# Stepwise mutation of a minibinder against the Holliday junction resolvase RecU

Target, RecU from Bacillaceae (possibly a single domain): MTVSYGKRGMALEQGIIHTNSTYRAQGIAIVDKIPTPWRVYYDKRSNRSQATPLEKSTVDFSGTIRGGRSIHFEAKSTQNKTSFPLKNVSDHQVDYLSYVHCLGAISFFIIEFETLNERYLVPIDFIVACWERMKQGGRKSIAINELRENSWLIPTTNVYCDYLSIVFKHLWE

Starting binder, 70 residues: EEELIIILKYSNGVTLKIYKKDGKYFAKTSDDPHERWAVSEENGTYFVYDENGKKFELTGPDVVKEIKKQ

This is the structural model for those sequences.
Amino acid sequence: MTVSYGKRGMALEQGIIHTNSTYRAQGIAIVDKIPTPWRVYYDKRSNRSQATPLEKSTVDFSGTIRGGRSIHFEAKSTQNKTSFPLKNVSDHQVDYLSYVHCLGAISFFIIEFETLNERYLVPIDFIVACWERMKQGGRKSIAINELRENSWLIPTTNVYCDYLSIVFKHLWE
Amino acid sequence: EEELIIILKYSNGVTLKIYKKDGKYFAKTSDDPHERWAVSEENGTYFVYDENGKKFELTGPDVVKEIKKQ
Repeated sequence: MTVSYGKRGMALEQGIIHTNSTYRAQGIAIVDKIPTPWRVYYDKRSNRSQATPLEKSTVDFSGTIRGGRSIHFEAKSTQNKTSFPLKNVSDHQVDYLSYVHCLGAISFFIIEFETLNERYLVPIDFIVACWERMKQGGRKSIAINELRENSWLIPTTNVYCDYLSIVFKHLWE
Repeated sequence: EEELIIILKYSNGVTLKIYKKDGKYFAKTSDDPHERWAVSEENGTYFVYDENGKKFELTGPDVVKEIKKQ
């Protein structure tokens, strides 16, 4: 079951969903938003419906791109101008994207700096490096300059967030 | 600016936090600023909605702990 989302958390996600619909219309990819799962119950005694949120075991977006290769990614946004806080990342997201990367899938994060209107495609290997640095007592964030040096700025083209232009140029081979 | 109202802990280990801002409620299961669900309140009971607008109670038999913020 898909539960209705609050308005605040929609801008980047909606931009990506719209971008994905354009890719589908062009015949180059099918990429779907994977909803957070909810379990529902009907209580016959009270005649009431109840919902329980479930733990998400995958990532926000998954699909297939031209050539048959699978693609998986998370989308994150921050209002911070200089760094991305790693508290916004979970172990299961890192583990899932690392695992599918080892299987040969294309996997990454999209990190948006809202106030700069900049979006970066960040390879999962770099995310893992930053995650391990934090777990060893180091920095609990990724500086924007680190992103500029270790990831790619995603262009806005005929679509809001043209991440496949980066994938085909840098991650395909 | 966002006021934490209640924390619900479910039997499956998930924790859901309900916030209020500008007279409207929303819920979160993580610190991701973009993952939040619309919530309504009626007489102390909190609800979410599916894509068709059907209403579902958040406080049901799966809730094992409820922490109200004062």

In the starting model, the binder lay along the target's N-terminal segment (M1 to R8) and the strands and loops from T36 to E55. A binder loop spanning positions 32 to 36 also reached toward target K76, S77 and N88. All structures and binding outcomes below were predicted computationally, and none was measured. Each step was compared with the best design up to that point, called the reference.

## 1. Y10D and D62N

Y10D with D62N came out far behind the starting design in the prediction. Binder Y10, on the first strand, had packed against target T52 and P53, while loop residue D62 had hydrogen-bonded to target Y41 and T52. The variant could not be placed reliably on the target. Trading an aromatic ring for a short, charged side chain may have cost the packing against proline, but the mutations were not tested separately.

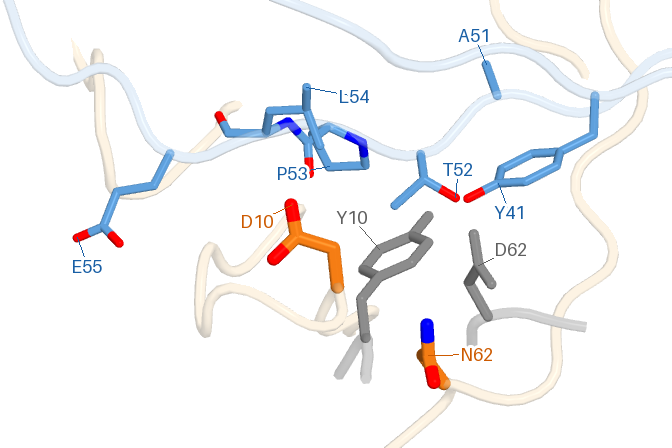
Y10D and D62N overlaid on the earlier pose near target Y41, T52 and P53, with old side chains gray, new ones orange and target residues blue. Each close-up shows one of several predicted models, with close polar atoms joined by dashes; a bond that most other predictions lack is treated as absent in the text.

## 2. T29S, P33Q and D62Q

T29S, P33Q and D62Q together outperformed the reference in silico. On the binder's third strand, S29 gave up threonine's packing on target P53 and only grazed target T36. Binder Q33 lost proline's contact with target N88 and brushed target M10, K76 and S77. The longer, neutral Q62 still packed on target Y41 but now hydrogen-bonded to target Q50. Binder D31 also gained a hydrogen bond to the target K56 backbone. Removing the proline may have let this loop settle differently, although no single mutation could be credited. All three were carried forward.

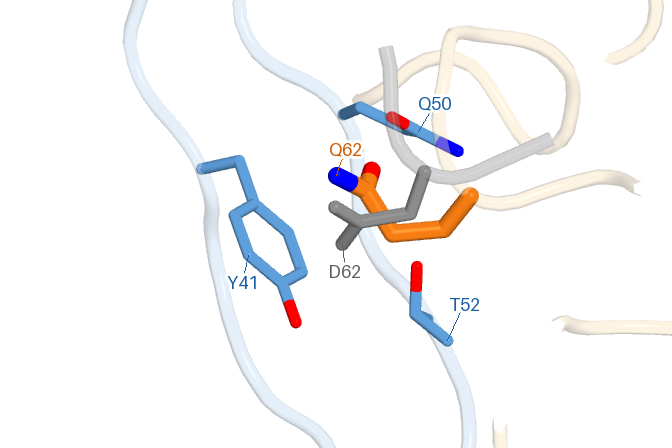
D62Q with target Y41, Q50 and T52.

## 3. Y10D and H34Y

With Y10D and H34Y, computed binding went down sharply, and no dependable complex was obtained. Binder H34, in the loop, had packed on target E13 and A75 and hydrogen-bonded to the A75 backbone. Tyrosine might have been too large there. However, the recurrence of Y10D in a large loss pointed toward the missing ring over target T52 and P53.

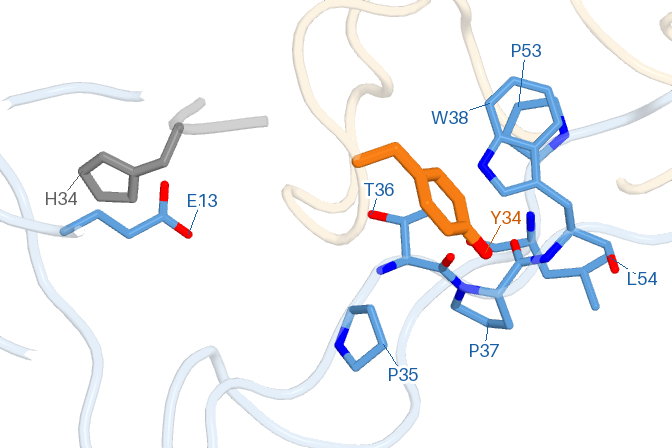
H34Y overlaid on the earlier pose, with target residues including E13, T36 and W38.

## 4. S29N

S29N left predicted binding essentially unchanged. Binder S29 had only skimmed target T36, and asparagine made no lasting contact, suggesting that this position contributed little. Binder D31 lost its hydrogen bond to the target K56 backbone but also moved away from the like-charged target E55, effects that may have cancelled. The reference kept S29.

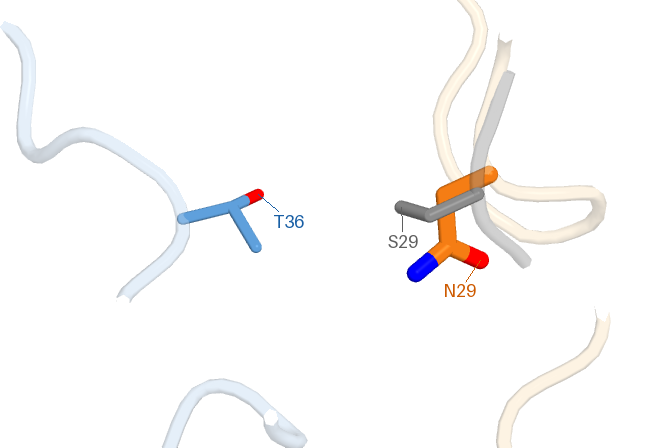
S29N beside target T36.

## 5. D31E, E35K and P61V

The combination of D31E, E35K and P61V scored far below the reference in the prediction, with no well-defined binding mode. Among these binder loop residues, D31 had bonded to the target K56 backbone, E35 had hydrogen-bonded to target Y5 and T36, and P61 had hardly met target Q50. Lysine cannot accept hydrogen bonds as glutamate does, and it would bring positive charge near target K33. The charge reversal was therefore a plausible, unisolated cause.

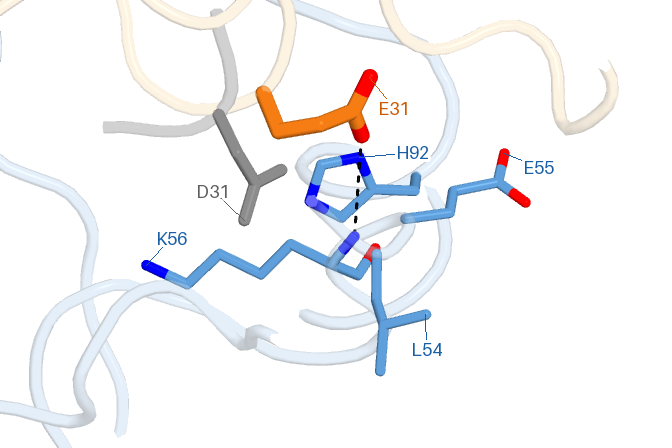
D31E with target L54, E55, K56 and H92.

## 6. V14W, L16V and E57M

V14W, L16V and E57M were jointly expected to hurt binding severely. On the binder's second strand, V14 had packed on target P53, L54 and E55, and L16 on target P53. Binder E57, on the sixth strand, had formed a salt bridge with target R48 and backbone hydrogen bonds with target S49 and A51. The variant's position was too uncertain to interpret. Methionine could not retain the salt bridge, and the two size changes may have spoiled the fit around P53.

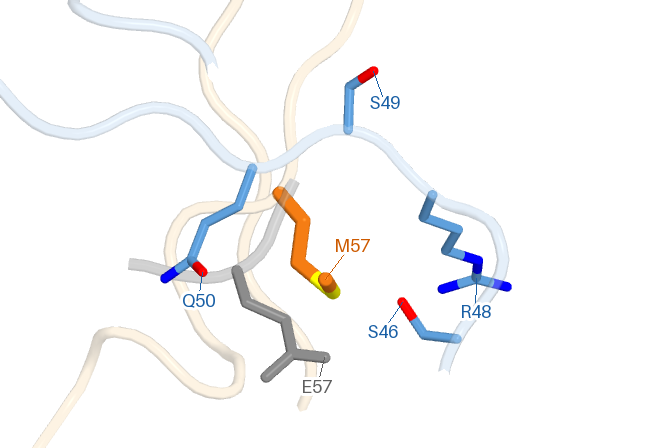
E57M with target S46, R48, S49 and Q50.

## 7. N12W, R36S and V63Y

A variant carrying N12W, R36S and V63Y underperformed heavily in silico and found no reliable placement. Within the binder's loops, N12 had hydrogen-bonded to the target P53 backbone, R36 had paired its backbone with target G6, and V63 had lain at the edge of target Q50. Serine could in principle keep a backbone bond, so the lost asparagine amide or the added aromatic bulk seemed likelier explanations.

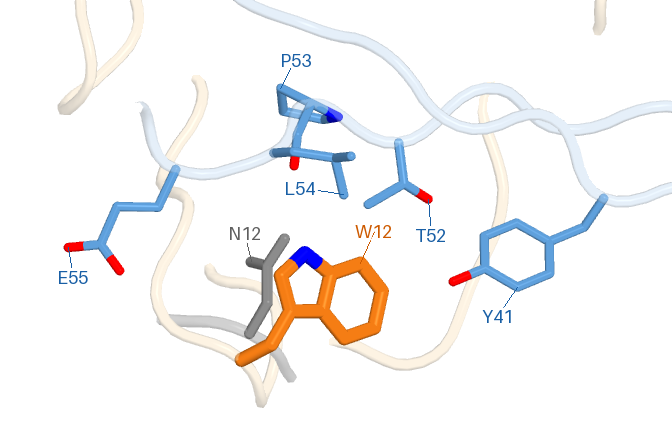
N12W overlaid on the earlier pose near target T52, P53, L54 and E55.

## 8. E35G and F56M

Computed binding fell with E35G and F56M. Binder G35 lost glutamate's hydrogen bonds to target Y5 and T36, retaining only slight contact with Y5. On the sixth strand, binder M56 still packed on target V40, S49 and A51 but no longer reached target M1 and Q50 as phenylalanine had. Binder D32 also lost salt bridges to target K33 and K56. A looser loop, poorer hydrophobic coverage or both could have been responsible.

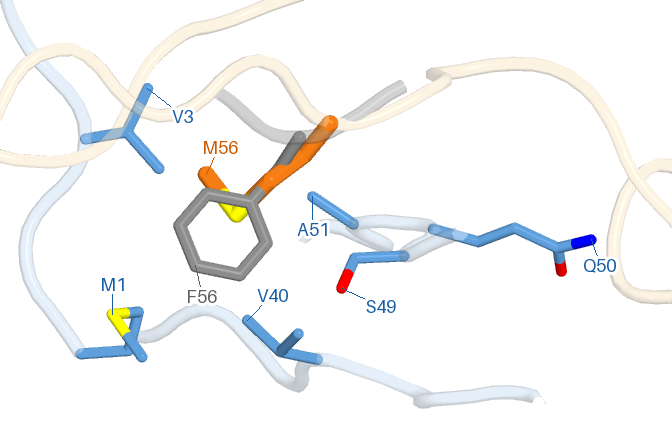
F56M among target M1, V3, V40, S49, Q50 and A51.

## 9. Y49D and F56T

Y49D paired with F56T finished far behind in the prediction, leaving the complex unresolved. Binder Y49, on the fifth strand, had bonded to target S4 through its backbone, and aspartate, which favors strands poorly, may have disturbed that geometry. Threonine was probably too small to replace binder F56 across target M1, V40 and A51, consistent with the reduced coverage by methionine.

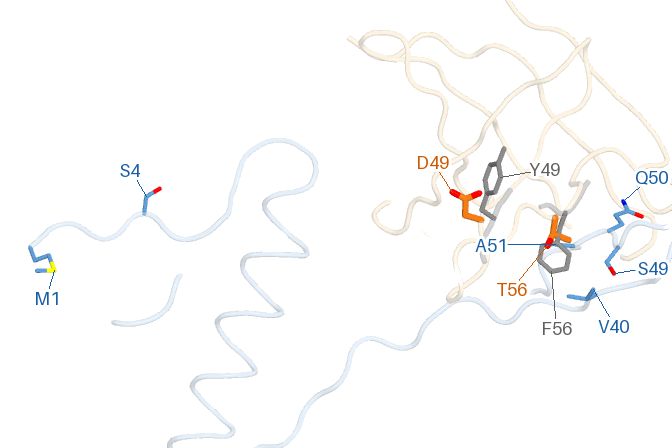
F56T and Y49D with target residues including M1, S4, V40 and A51.

## 10. Q33F, K54R and E57D

Q33F, K54R and E57D together scored below the reference in silico. Binder F33 packed on target K76, which glutamine had only brushed, while R54 on the sixth strand lost lysine's faint contact with target S49. The shorter binder D57 preserved both the salt bridge to target R48 and the backbone pairing. Binder D31 lost its bond to the target K56 backbone, but the contacts did not clearly explain the decline.

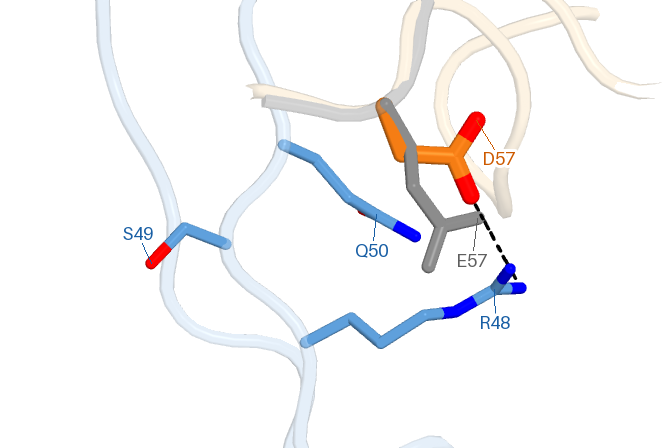
E57D with target R48, S49 and Q50.

## 11. Y10S, A38L and Y49H

Predicted binding dropped steeply with Y10S, A38L and Y49H, and no trustworthy arrangement emerged. Binder A38 and Y49 had both made backbone hydrogen bonds to target S4, which the new side chains might have disturbed. Serine, like aspartate earlier, removed the binder Y10 ring from target T52 and P53. Every variant lacking this tyrosine fared much worse, though each carried other mutations.

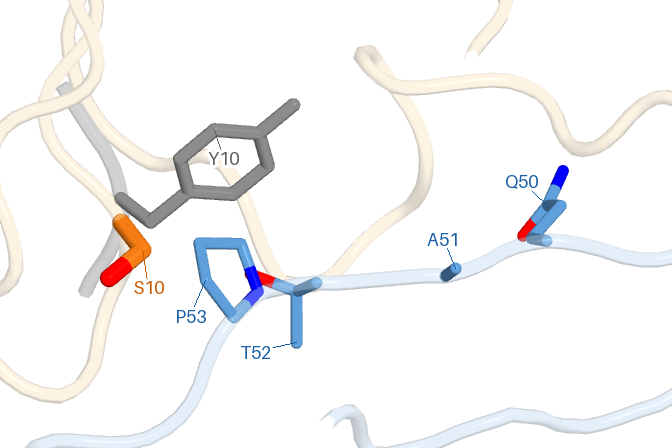
Y10S with target Q50, A51, T52 and P53.

## 12. H34I

H34I alone came out ahead in the prediction. Binder H34 had packed on target E13 and A75 and bonded to the A75 backbone. Isoleucine gave up that bond but extended the packing to target L12, F61 and K76, suggesting that this partly hydrophobic pocket preferred a branched aliphatic group. Nearby, binder D32 exchanged its salt bridge with target K33 for one with target K76. The mutation entered the reference.

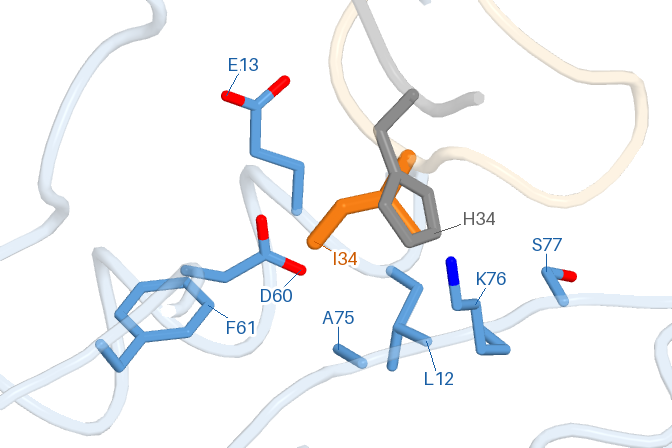
H34I with target residues including L12, E13, F61, A75 and K76.

## 13. V14W

On its own, V14W was expected to hurt binding. Binder W14 kept valine's contacts with target P53 and L54 and added target E55, but binder Y10 stopped packing on P53. The large indole may have displaced its neighbor, so extra contact at one position came at another's expense. It may also have contributed to the larger loss in step 6.

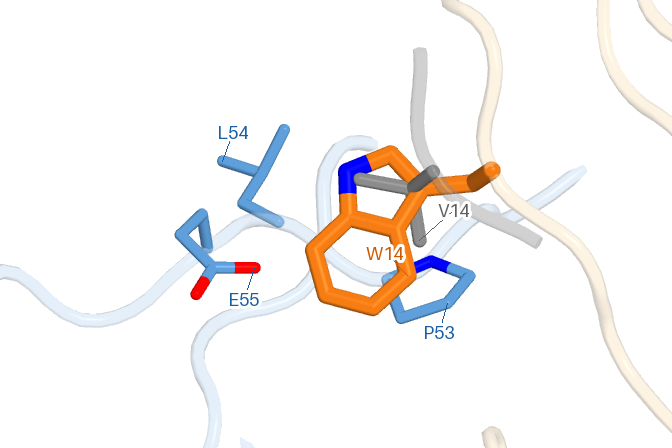
V14W against target P53, L54 and E55.

## 14. L16N and E57Q

L16N with E57Q fell far below the reference in silico and could not be positioned with certainty. Binder L16 had packed on target W38, a nonpolar surface poorly suited to asparagine. Glutamine kept the shape of binder E57 but removed the charge paired with target R48. Either loss could have mattered.

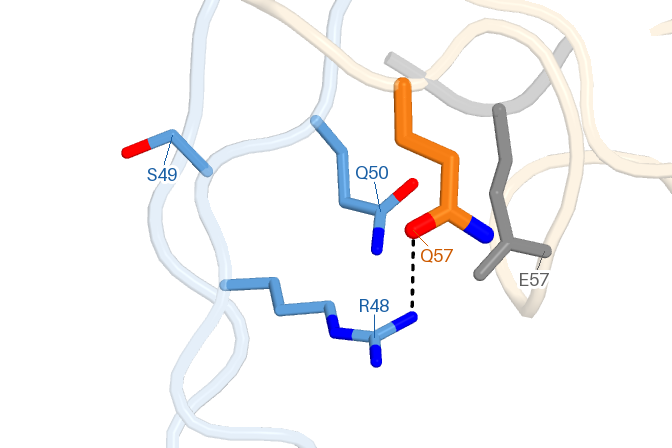
E57Q with target R48, S49 and Q50.

## 15. W37H and K65E

Computed binding went up with W37H and K65E. In the binder loop, H37 lost tryptophan's contact with target Y5, kept its packing on target V3, T36 and W38, and added a hydrogen bond to T36. Binder D31 regained its bond to the target K56 backbone. Binder position 65, on the seventh strand, made no persistent target contact before or after. The smaller, polar ring was the more direct explanation, but an effect of the charge change could not be excluded. Both mutations were kept.

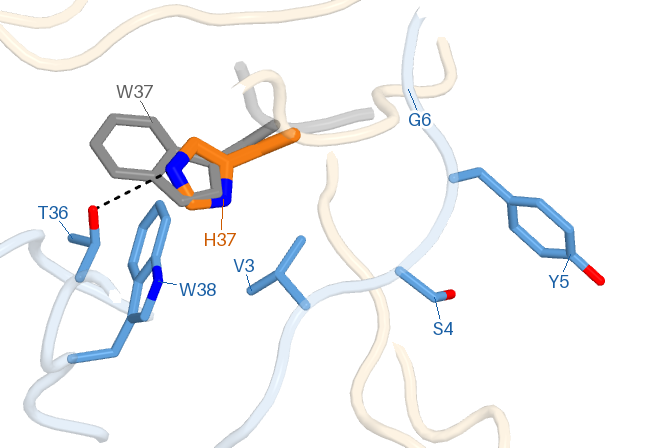
W37H with target residues including V3, Y5, T36 and W38.

## Final design and target preferences

The best design came from step 15 and carried T29S, P33Q, H34I, W37H, D62Q and K65E. It far outperformed the starting binder in silico, and its interface was predicted with confidence.

Final binder: EEELIIILKYSNGVTLKIYKKDGKYFAKSSDDQIERHAVSEENGTYFVYDENGKKFELTGPQVVEEIKKQ

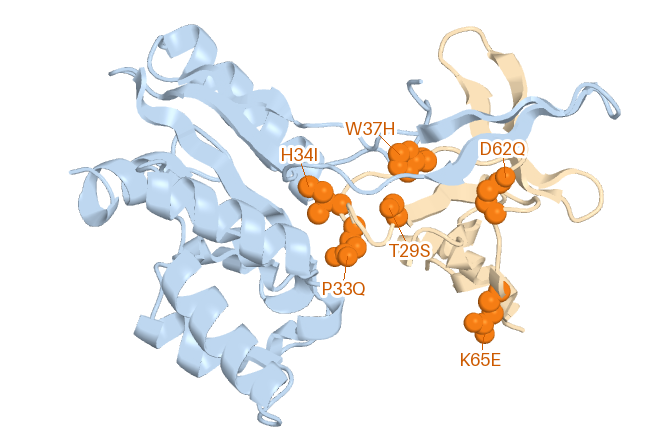
The final complex, with the target pale blue, the binder pale orange and side chains differing from the start shown as orange spheres.

The predictions favored broad nonpolar packing held in register by backbone hydrogen bonds to target T2, S4, S49 and A51. The clearest preferences, from single mutations, were isoleucine over histidine at binder position 34, against target F61 and A75, and valine over tryptophan at binder position 14, beside target P53.

Combined mutations suggested the rest. The favored binder had aromatic rings at position 10, over target T52 and P53, and at 56, over target M1, V40 and A51. It had leucine at 16 against target W38, and a small polar ring at 37 beside target T36. Glutamate suited binder position 35, near target K33 and T36, and position 57, opposite target R48.

The predictions argued against shrinking the aromatics at binder positions 10 and 56, removing either of those acidic groups, or adding bulk around target P53.